Client: A phenylalanine on one of the target's loops stands out at this site. The target is a bacterial desulfoferrodoxin ferrous iron-binding domain-containing protein, and the binder is a helical minibinder of 74 residues.

Target sequence: MDLFEGINRPVDPNNKTDLEKKHYPTIEVPASVKAWEPFDVRITVGKELTHPNEGAHFLQWVELYYNDVLISRVELTPAIYEMPVTMRVKLGKSCTLKALVRCNLHGIWEGTTELTVE

Starting binder: GEEAERARRVAERRVEEFLSVVKLQKNYISLGDSKEEKKKRLEEFKEYAAKQVGKVGEELVKEGEEELQEVVNQ

In silico complex, binder last:
Amino acid sequence: MDLFEGINRPVDPNNKTDLEKKHYPTIEVPASVKAWEPFDVRITVGKELTHPNEGAHFLQWVELYYNDVLISRVELTPAIYEMPVTMRVKLGKSCTLKALVRCNLHGIWEGTTELTVE
Amino acid sequence: GEEAERARRVAERRVEEFLSVVKLQKNYISLGDSKEEKKKRLEEFKEYAAKQVGKVGEELVKEGEEELQEVVNQ
């Protein structure tokens, strides 16, 4: 399986491999938010098992999506960046939020969370 | 055919991925506090680049290394 041919996800979320733990982006948002009121989206890659952050092995960027539309992307300079990546947004409807992250050695990884908008 | 087209898309994506890493490495290397630190950071890139030779070819890897060497020399 070529980790660069598609978007990677844990095979079994309840029993992740070390590779999956290092790359899975965890999205943290408030339990609920009011429509169109700003809130923070915190994205931590490697929350369960820390991902390397070195010149030879690092995360390149994190993207946040709403309804398959890119909202924001943060480019990451090797060794200099640190987790979490925080993006401040406002949204009108409940949704599934999706984060993508790219590792220079292990491809693109996806995590999701449910957002409740009142 | 479809297999050949898929192989070309994979090859093109690998080149794009390598070049995107070079771009980020320019930032990292340029932030080095001394020429010695910049050289160390270039060696880190070479560790990554060595793993990419089979995917993108020696010539592209050499070009990336030369581009980053110029950042060290600034």

How do the two meet?

Consultant: The structures and outcomes I describe come from a prediction model, so real binding may differ. That phenylalanine, the target's F58, lies against V21 and L24 on the binder's first helix. The same helix reaches the target's strand residues Q60 and R102, while the second helix meets the loops bearing A56 and L105. Each variant is compared with the template, meaning the best design so far.

Client: What happens with Q25->K, L31->V and Y48->E in the binder?

Consultant: Predicted affinity is lower, and the model cannot place the binder reliably. In the template, Q25 hydrogen-bonds to the backbone of the target's G55, L31 grazes I80, and Y48 rests on A56, N104 and L105. Replacing an aromatic ring with a carboxylate may spoil that largely nonpolar contact, though any of the mutations could contribute.

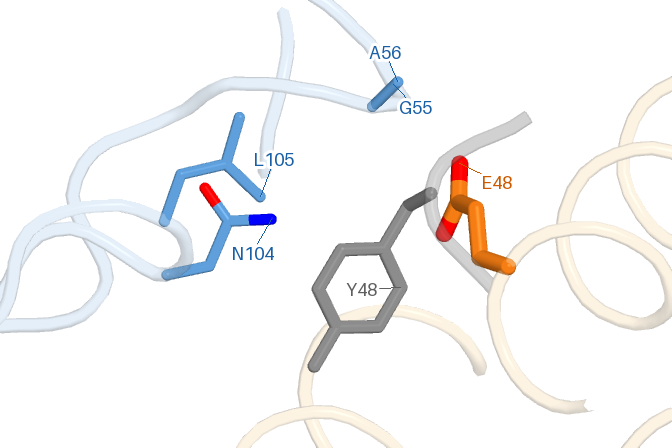
Y48->E near the target's A56, N104 and L105, with the old side chain gray, the new one orange and target residues blue. Here and below, any dashes link polar atoms that lie close in one sampled model; the text goes by what most predictions agree on, which may be fewer bonds.

Client: And V21->T with L24->S?

Consultant: This is a poorer predicted binder, with no dependable placement. Both original residues cover the target's F58, and L24 also meets Q60 and P78. Hydroxyl-bearing replacements probably offer that ring too little hydrophobic surface.

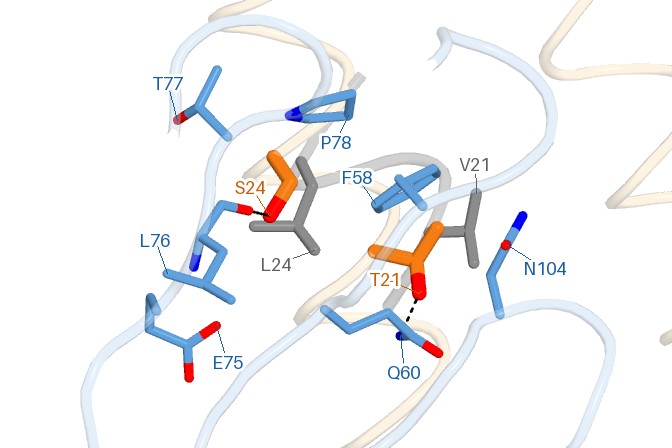
L24->S and V21->T beside the target's F58, Q60 and P78.

Client: How about R13->F and L24->P?

Consultant: It comes out behind in the prediction, and its position is uncertain. R13 only brushes the target's F4 and E5. Proline is the likelier culprit, since it removes the leucine's reach and a backbone hydrogen bond within the first helix.

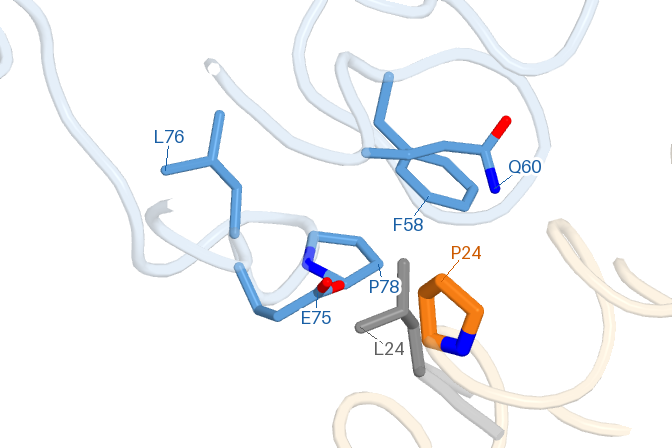
L24->P near the target's F58, Q60 and P78.

Client: What do V10->H, R13->V and Y28->S do?

Consultant: They make the design inferior by the score, and no trustworthy complex emerges. V10 has no lasting contact here and R13 very little, whereas Y28 lies across the target's G55, P78 and A79. These small residues suit a flat ring, which serine presumably cannot replace.

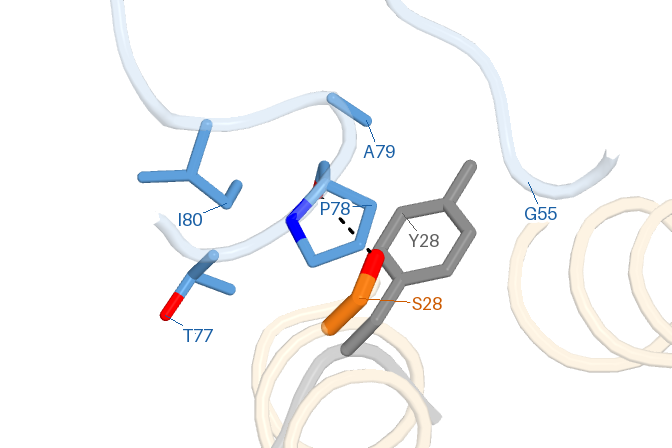
Y28->S facing the target's G55, P78 and A79.

Client: Suppose we combine R6->M, R14->A and L24->A.

Consultant: Predicted affinity is lower, with the docking unresolved. Methionine cannot keep R6's salt bridge to the target's E5, and R14 has only a faint contact with D2 to lose. Alanine at 24 stays nonpolar but may be too short to reach F58.

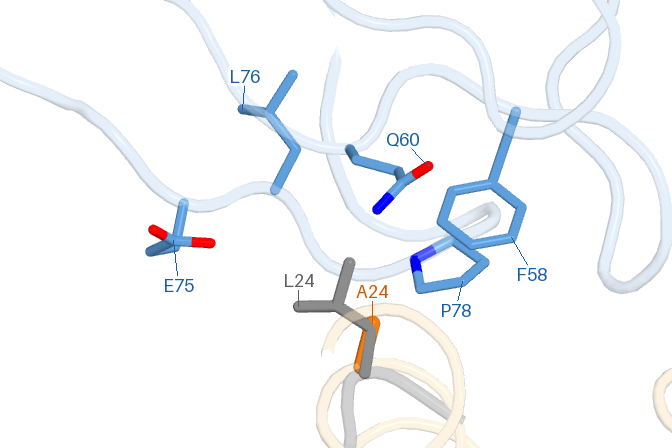
L24->A alongside the target's F58, Q60 and P78.

Client: What about L24->F, Y28->W and E47->N?

Consultant: That variant falls behind in the prediction, without a reliable arrangement. L24 and Y28 both touch the target's P78, so enlarging them together could crowd it. E47, which leans on A56, also changes, so bulk is only one possible explanation.

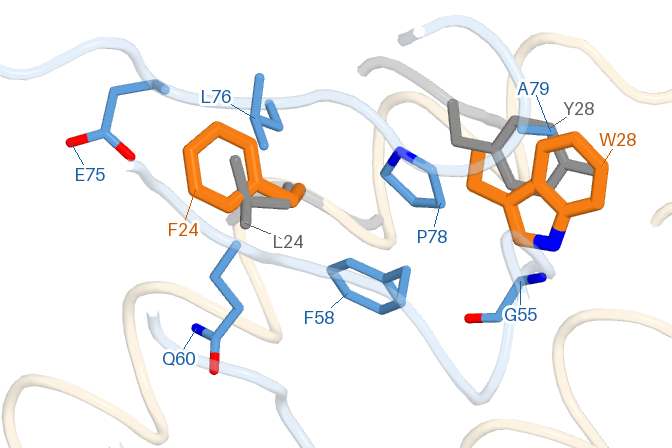
L24->F and Y28->W around the target's F58, P78 and A79.

Client: And L24->Y, N27->M and E47->D?

Consultant: By the score it is inferior, and the model settles on no clear binding mode. N27 merely skims the target's T77, and aspartate shortens the side chain facing A56. Smaller and larger replacements for L24 have all accompanied losses, which suggests that leucine fits well, although none is tested alone.

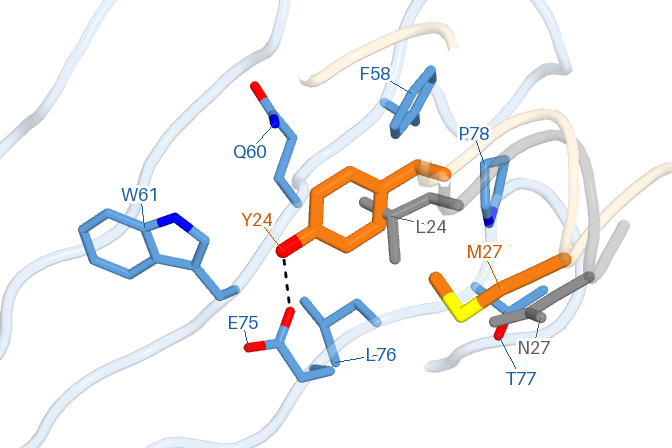
L24->Y and N27->M near the target's F58, Q60 and T77.

Client: How does V21->R fare with E47->D?

Consultant: It makes a poorer predicted binder whose placement is doubtful. Arginine puts a long, charged side chain where a compact valine meets the target's F58. It can stack on aromatic rings, but may lack room here, and the shortened residue 47 could also matter.

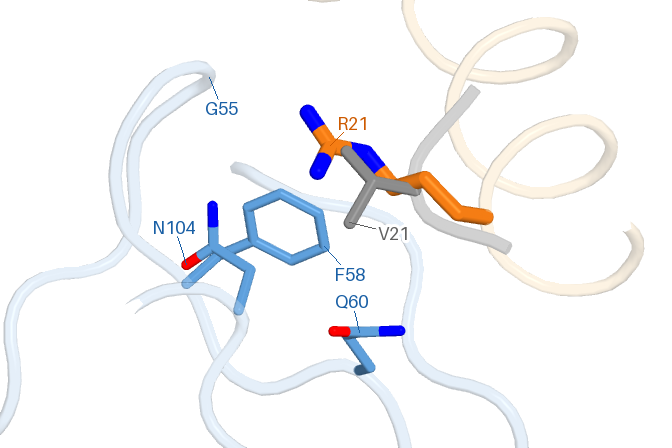
V21->R beside the target's F58 and Q60.

Client: And V21->R paired with R6->W?

Consultant: Predicted affinity is again lower, with no convincing pose. Tryptophan cannot form R6's salt bridge with the target's E5. Still, both the threonine and arginine variants at 21 fare badly, consistent with F58 preferring a nonpolar neighbor.

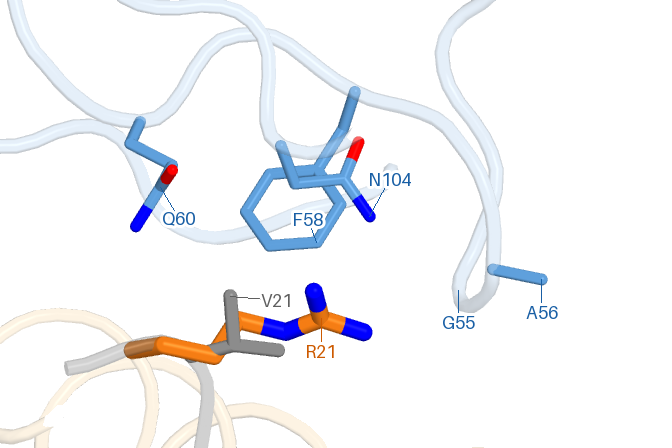
V21->R among the target's G55, A56 and F58.

Client: What comes of S20->Q and E63->R?

Consultant: The prediction is about level, so the template stays. S20 hydrogen-bonds to the target's Q60, while the longer glutamine only grazes Q60, W61 and R73. Position 63, on the third helix, makes no steady contact either way. Elsewhere, the binder's K23 gains a salt bridge to E75 and L31 settles against I80, perhaps offsetting the lost bond.

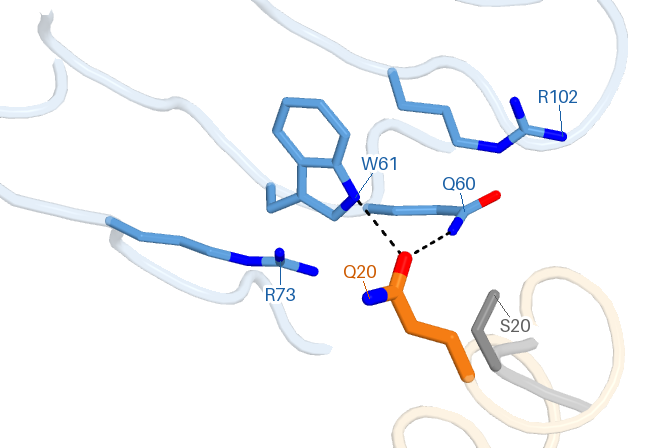
S20->Q near the target's Q60, W61 and R73.

Client: What about Y28->R and Y48->F?

Consultant: The pair comes out behind in the prediction, and the binder's location is unclear. Arginine gives up the ring lying on the target's P78 and A79, while phenylalanine keeps the ring facing L105 but drops its hydroxyl. I suspect position 28, where serine and tryptophan also accompany losses, but the effects cannot be separated.

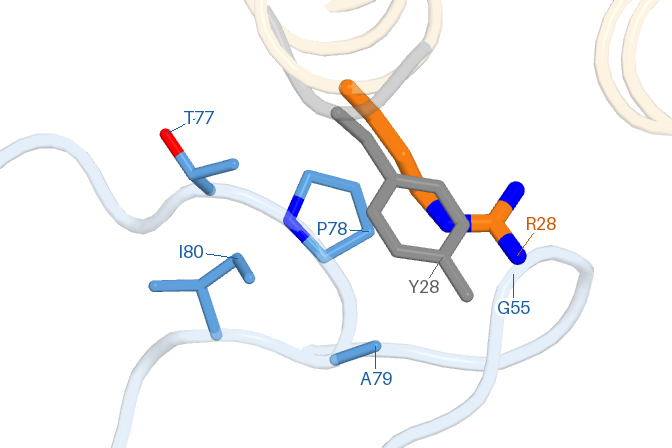
Y28->R opposite the target's G55, P78 and A79.

Client: How do E17->Y, E44->Q and E47->D compare?

Consultant: Predicted affinity is essentially unchanged, and they are not kept. Tyrosine retains E17's contacts with the target's F4 and R102 and adds G107, but loses the salt bridge to R102. The binder's E16 takes over that pairing, R13 hydrogen-bonds to E5's backbone, and R14 meets F4. Q44 still touches G55, while D47 nearly loses A56. Gains and losses seem to cancel, and E47->D looks tolerable in this setting.

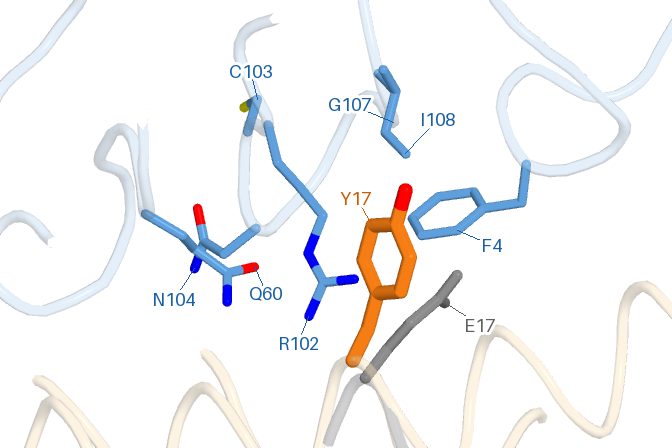
E17->Y beside the target's F4, R102 and G107.

Client: What happens with S20->N and G64->S?

Consultant: This is a better predicted binder, and it becomes the template. Asparagine keeps the hydrogen bond to the target's Q60 and adds one to E75. Its amide can both donate and accept, and its length seems to suit this spot better than glutamine's. The binder's E17 now hydrogen-bonds to W61 and Q60, using its backbone as well for Q60, although L24 loses P78 and Y48 loses A56. S64 makes no steady contact, but could help by stabilizing the third helix.

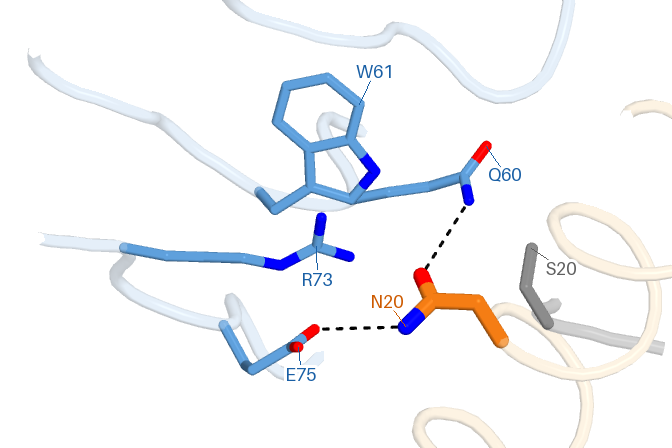
S20->N with the target's Q60, W61 and E75.

Client: On that template, what do L31->V and E44->I give?

Consultant: A design that is inferior by the score, so both are dropped. Valine brushes the target's I80 much as leucine does. Isoleucine keeps E44's contact with G55 and adds A56, but the binder's E47 loses A56 and V21 loses F58. The branched side chain may shift how the helices sit, at a cost greater than its gain.

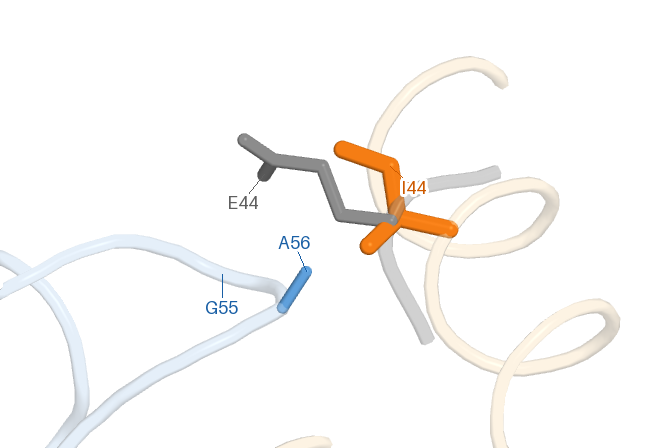
E44->I against the target's G55 and A56.

Client: And E3->S, R14->N and E70->A?

Consultant: Predicted affinity is much higher, and all three are carried forward. None of the original residues has a steady target contact in the template. Afterward, N14 lightly touches the target's F4, and the binder's K55 comes to rest against that ring. These modest changes do not explain so large a gain, and no single mutation can claim it.

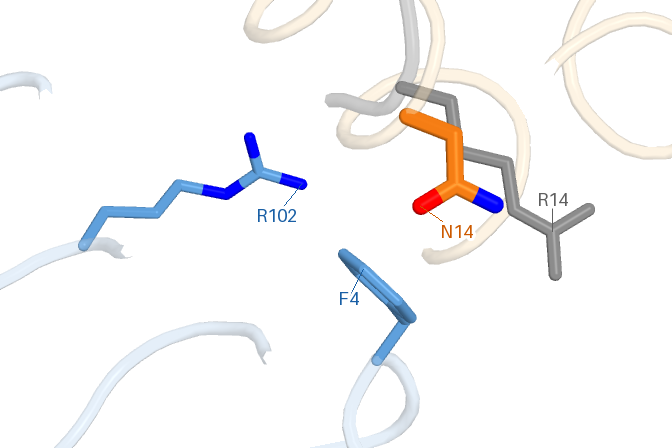
R14->N near the target's F4 and R102.

Client: What about E2->L and Q52->M?

Consultant: This variant comes out ahead in the prediction and is the new template. Q52, on the second helix, only skims the target's N104 and L105, whereas methionine lies against F4. A flexible, nonpolar side chain plausibly suits that ring. The binder's K55 also gains a salt bridge to D2. L2 has no lasting contact, though its contribution cannot be excluded.

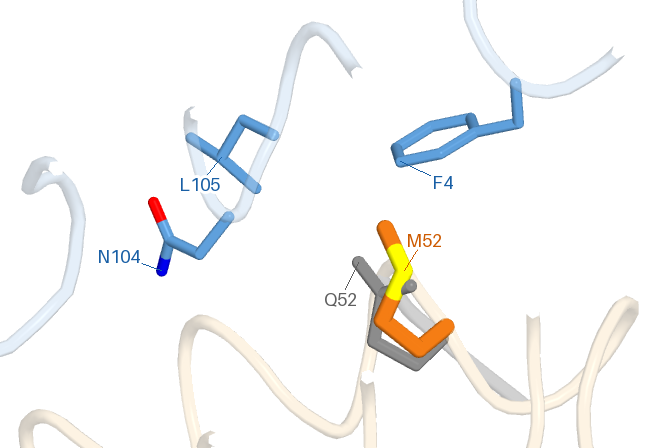
Q52->M with the target's F4, N104 and L105.

Client: How do V10->A and K23->M fare?

Consultant: They yield a poorer predicted binder, so the template stands. By now V10 rests against the target's E5, and K23 forms a salt bridge with E75. Alanine loses the former contact, while methionine still touches E75 but has no charge to pair with it. Either loss could explain the drop.

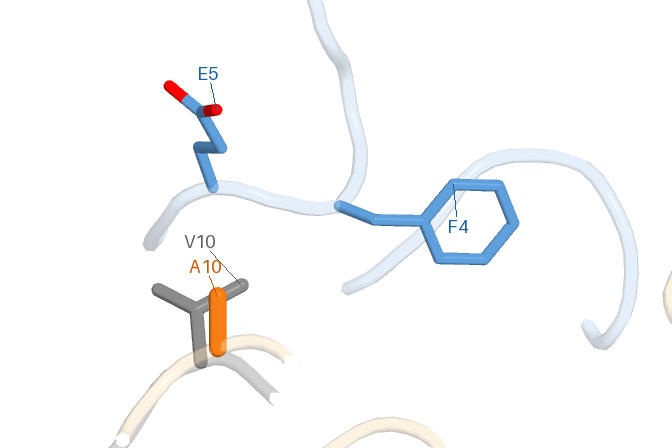
V10->A near the target's F4 and E5.

Client: Which design is best overall?

Consultant: The one carrying E2->L, E3->S, R14->N, S20->N, Q52->M, G64->S and E70->A. It is a far better predicted binder than the start, and the model is confident of its interface.

Final binder: GLSAERARRVAERNVEEFLNVVKLQKNYISLGDSKEEKKKRLEEFKEYAAKMVGKVGEELVKESEEELQAVVNQ

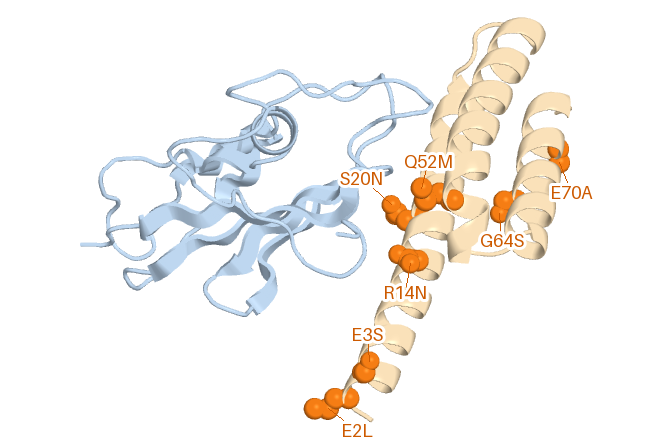
The whole final complex, with the target pale blue, the binder pale orange and side chains that differ from the start as orange spheres.

Client: So what does this target want from a binder?

Consultant: The predictions favor a nonpolar center on the first helix: a compact V21 against the target's F58, L24 against Q60 and L76, and Y28 over G55, P78 and A79. Beside it they favor polar partners of the right length, with E17 bonding to Q60 and W61, N20 to Q60 and E75, and Q25 to the G55 backbone. A positive K23 complements E75, and V10 and L31 touch E5 and I80 at the edges.

On the second helix, they favor Y48 against the target's N104 and L105, a nonpolar M52 on F4, and K55 reaching both F4 and D2. E44 and E47 lie along G55 and A56.

They disfavor polar or charged residues at 21, proline or a change of size at 24, replacing the tyrosine at 28, and removing the charge at 23. Every mutation is tested in combination, so these preferences remain inferences.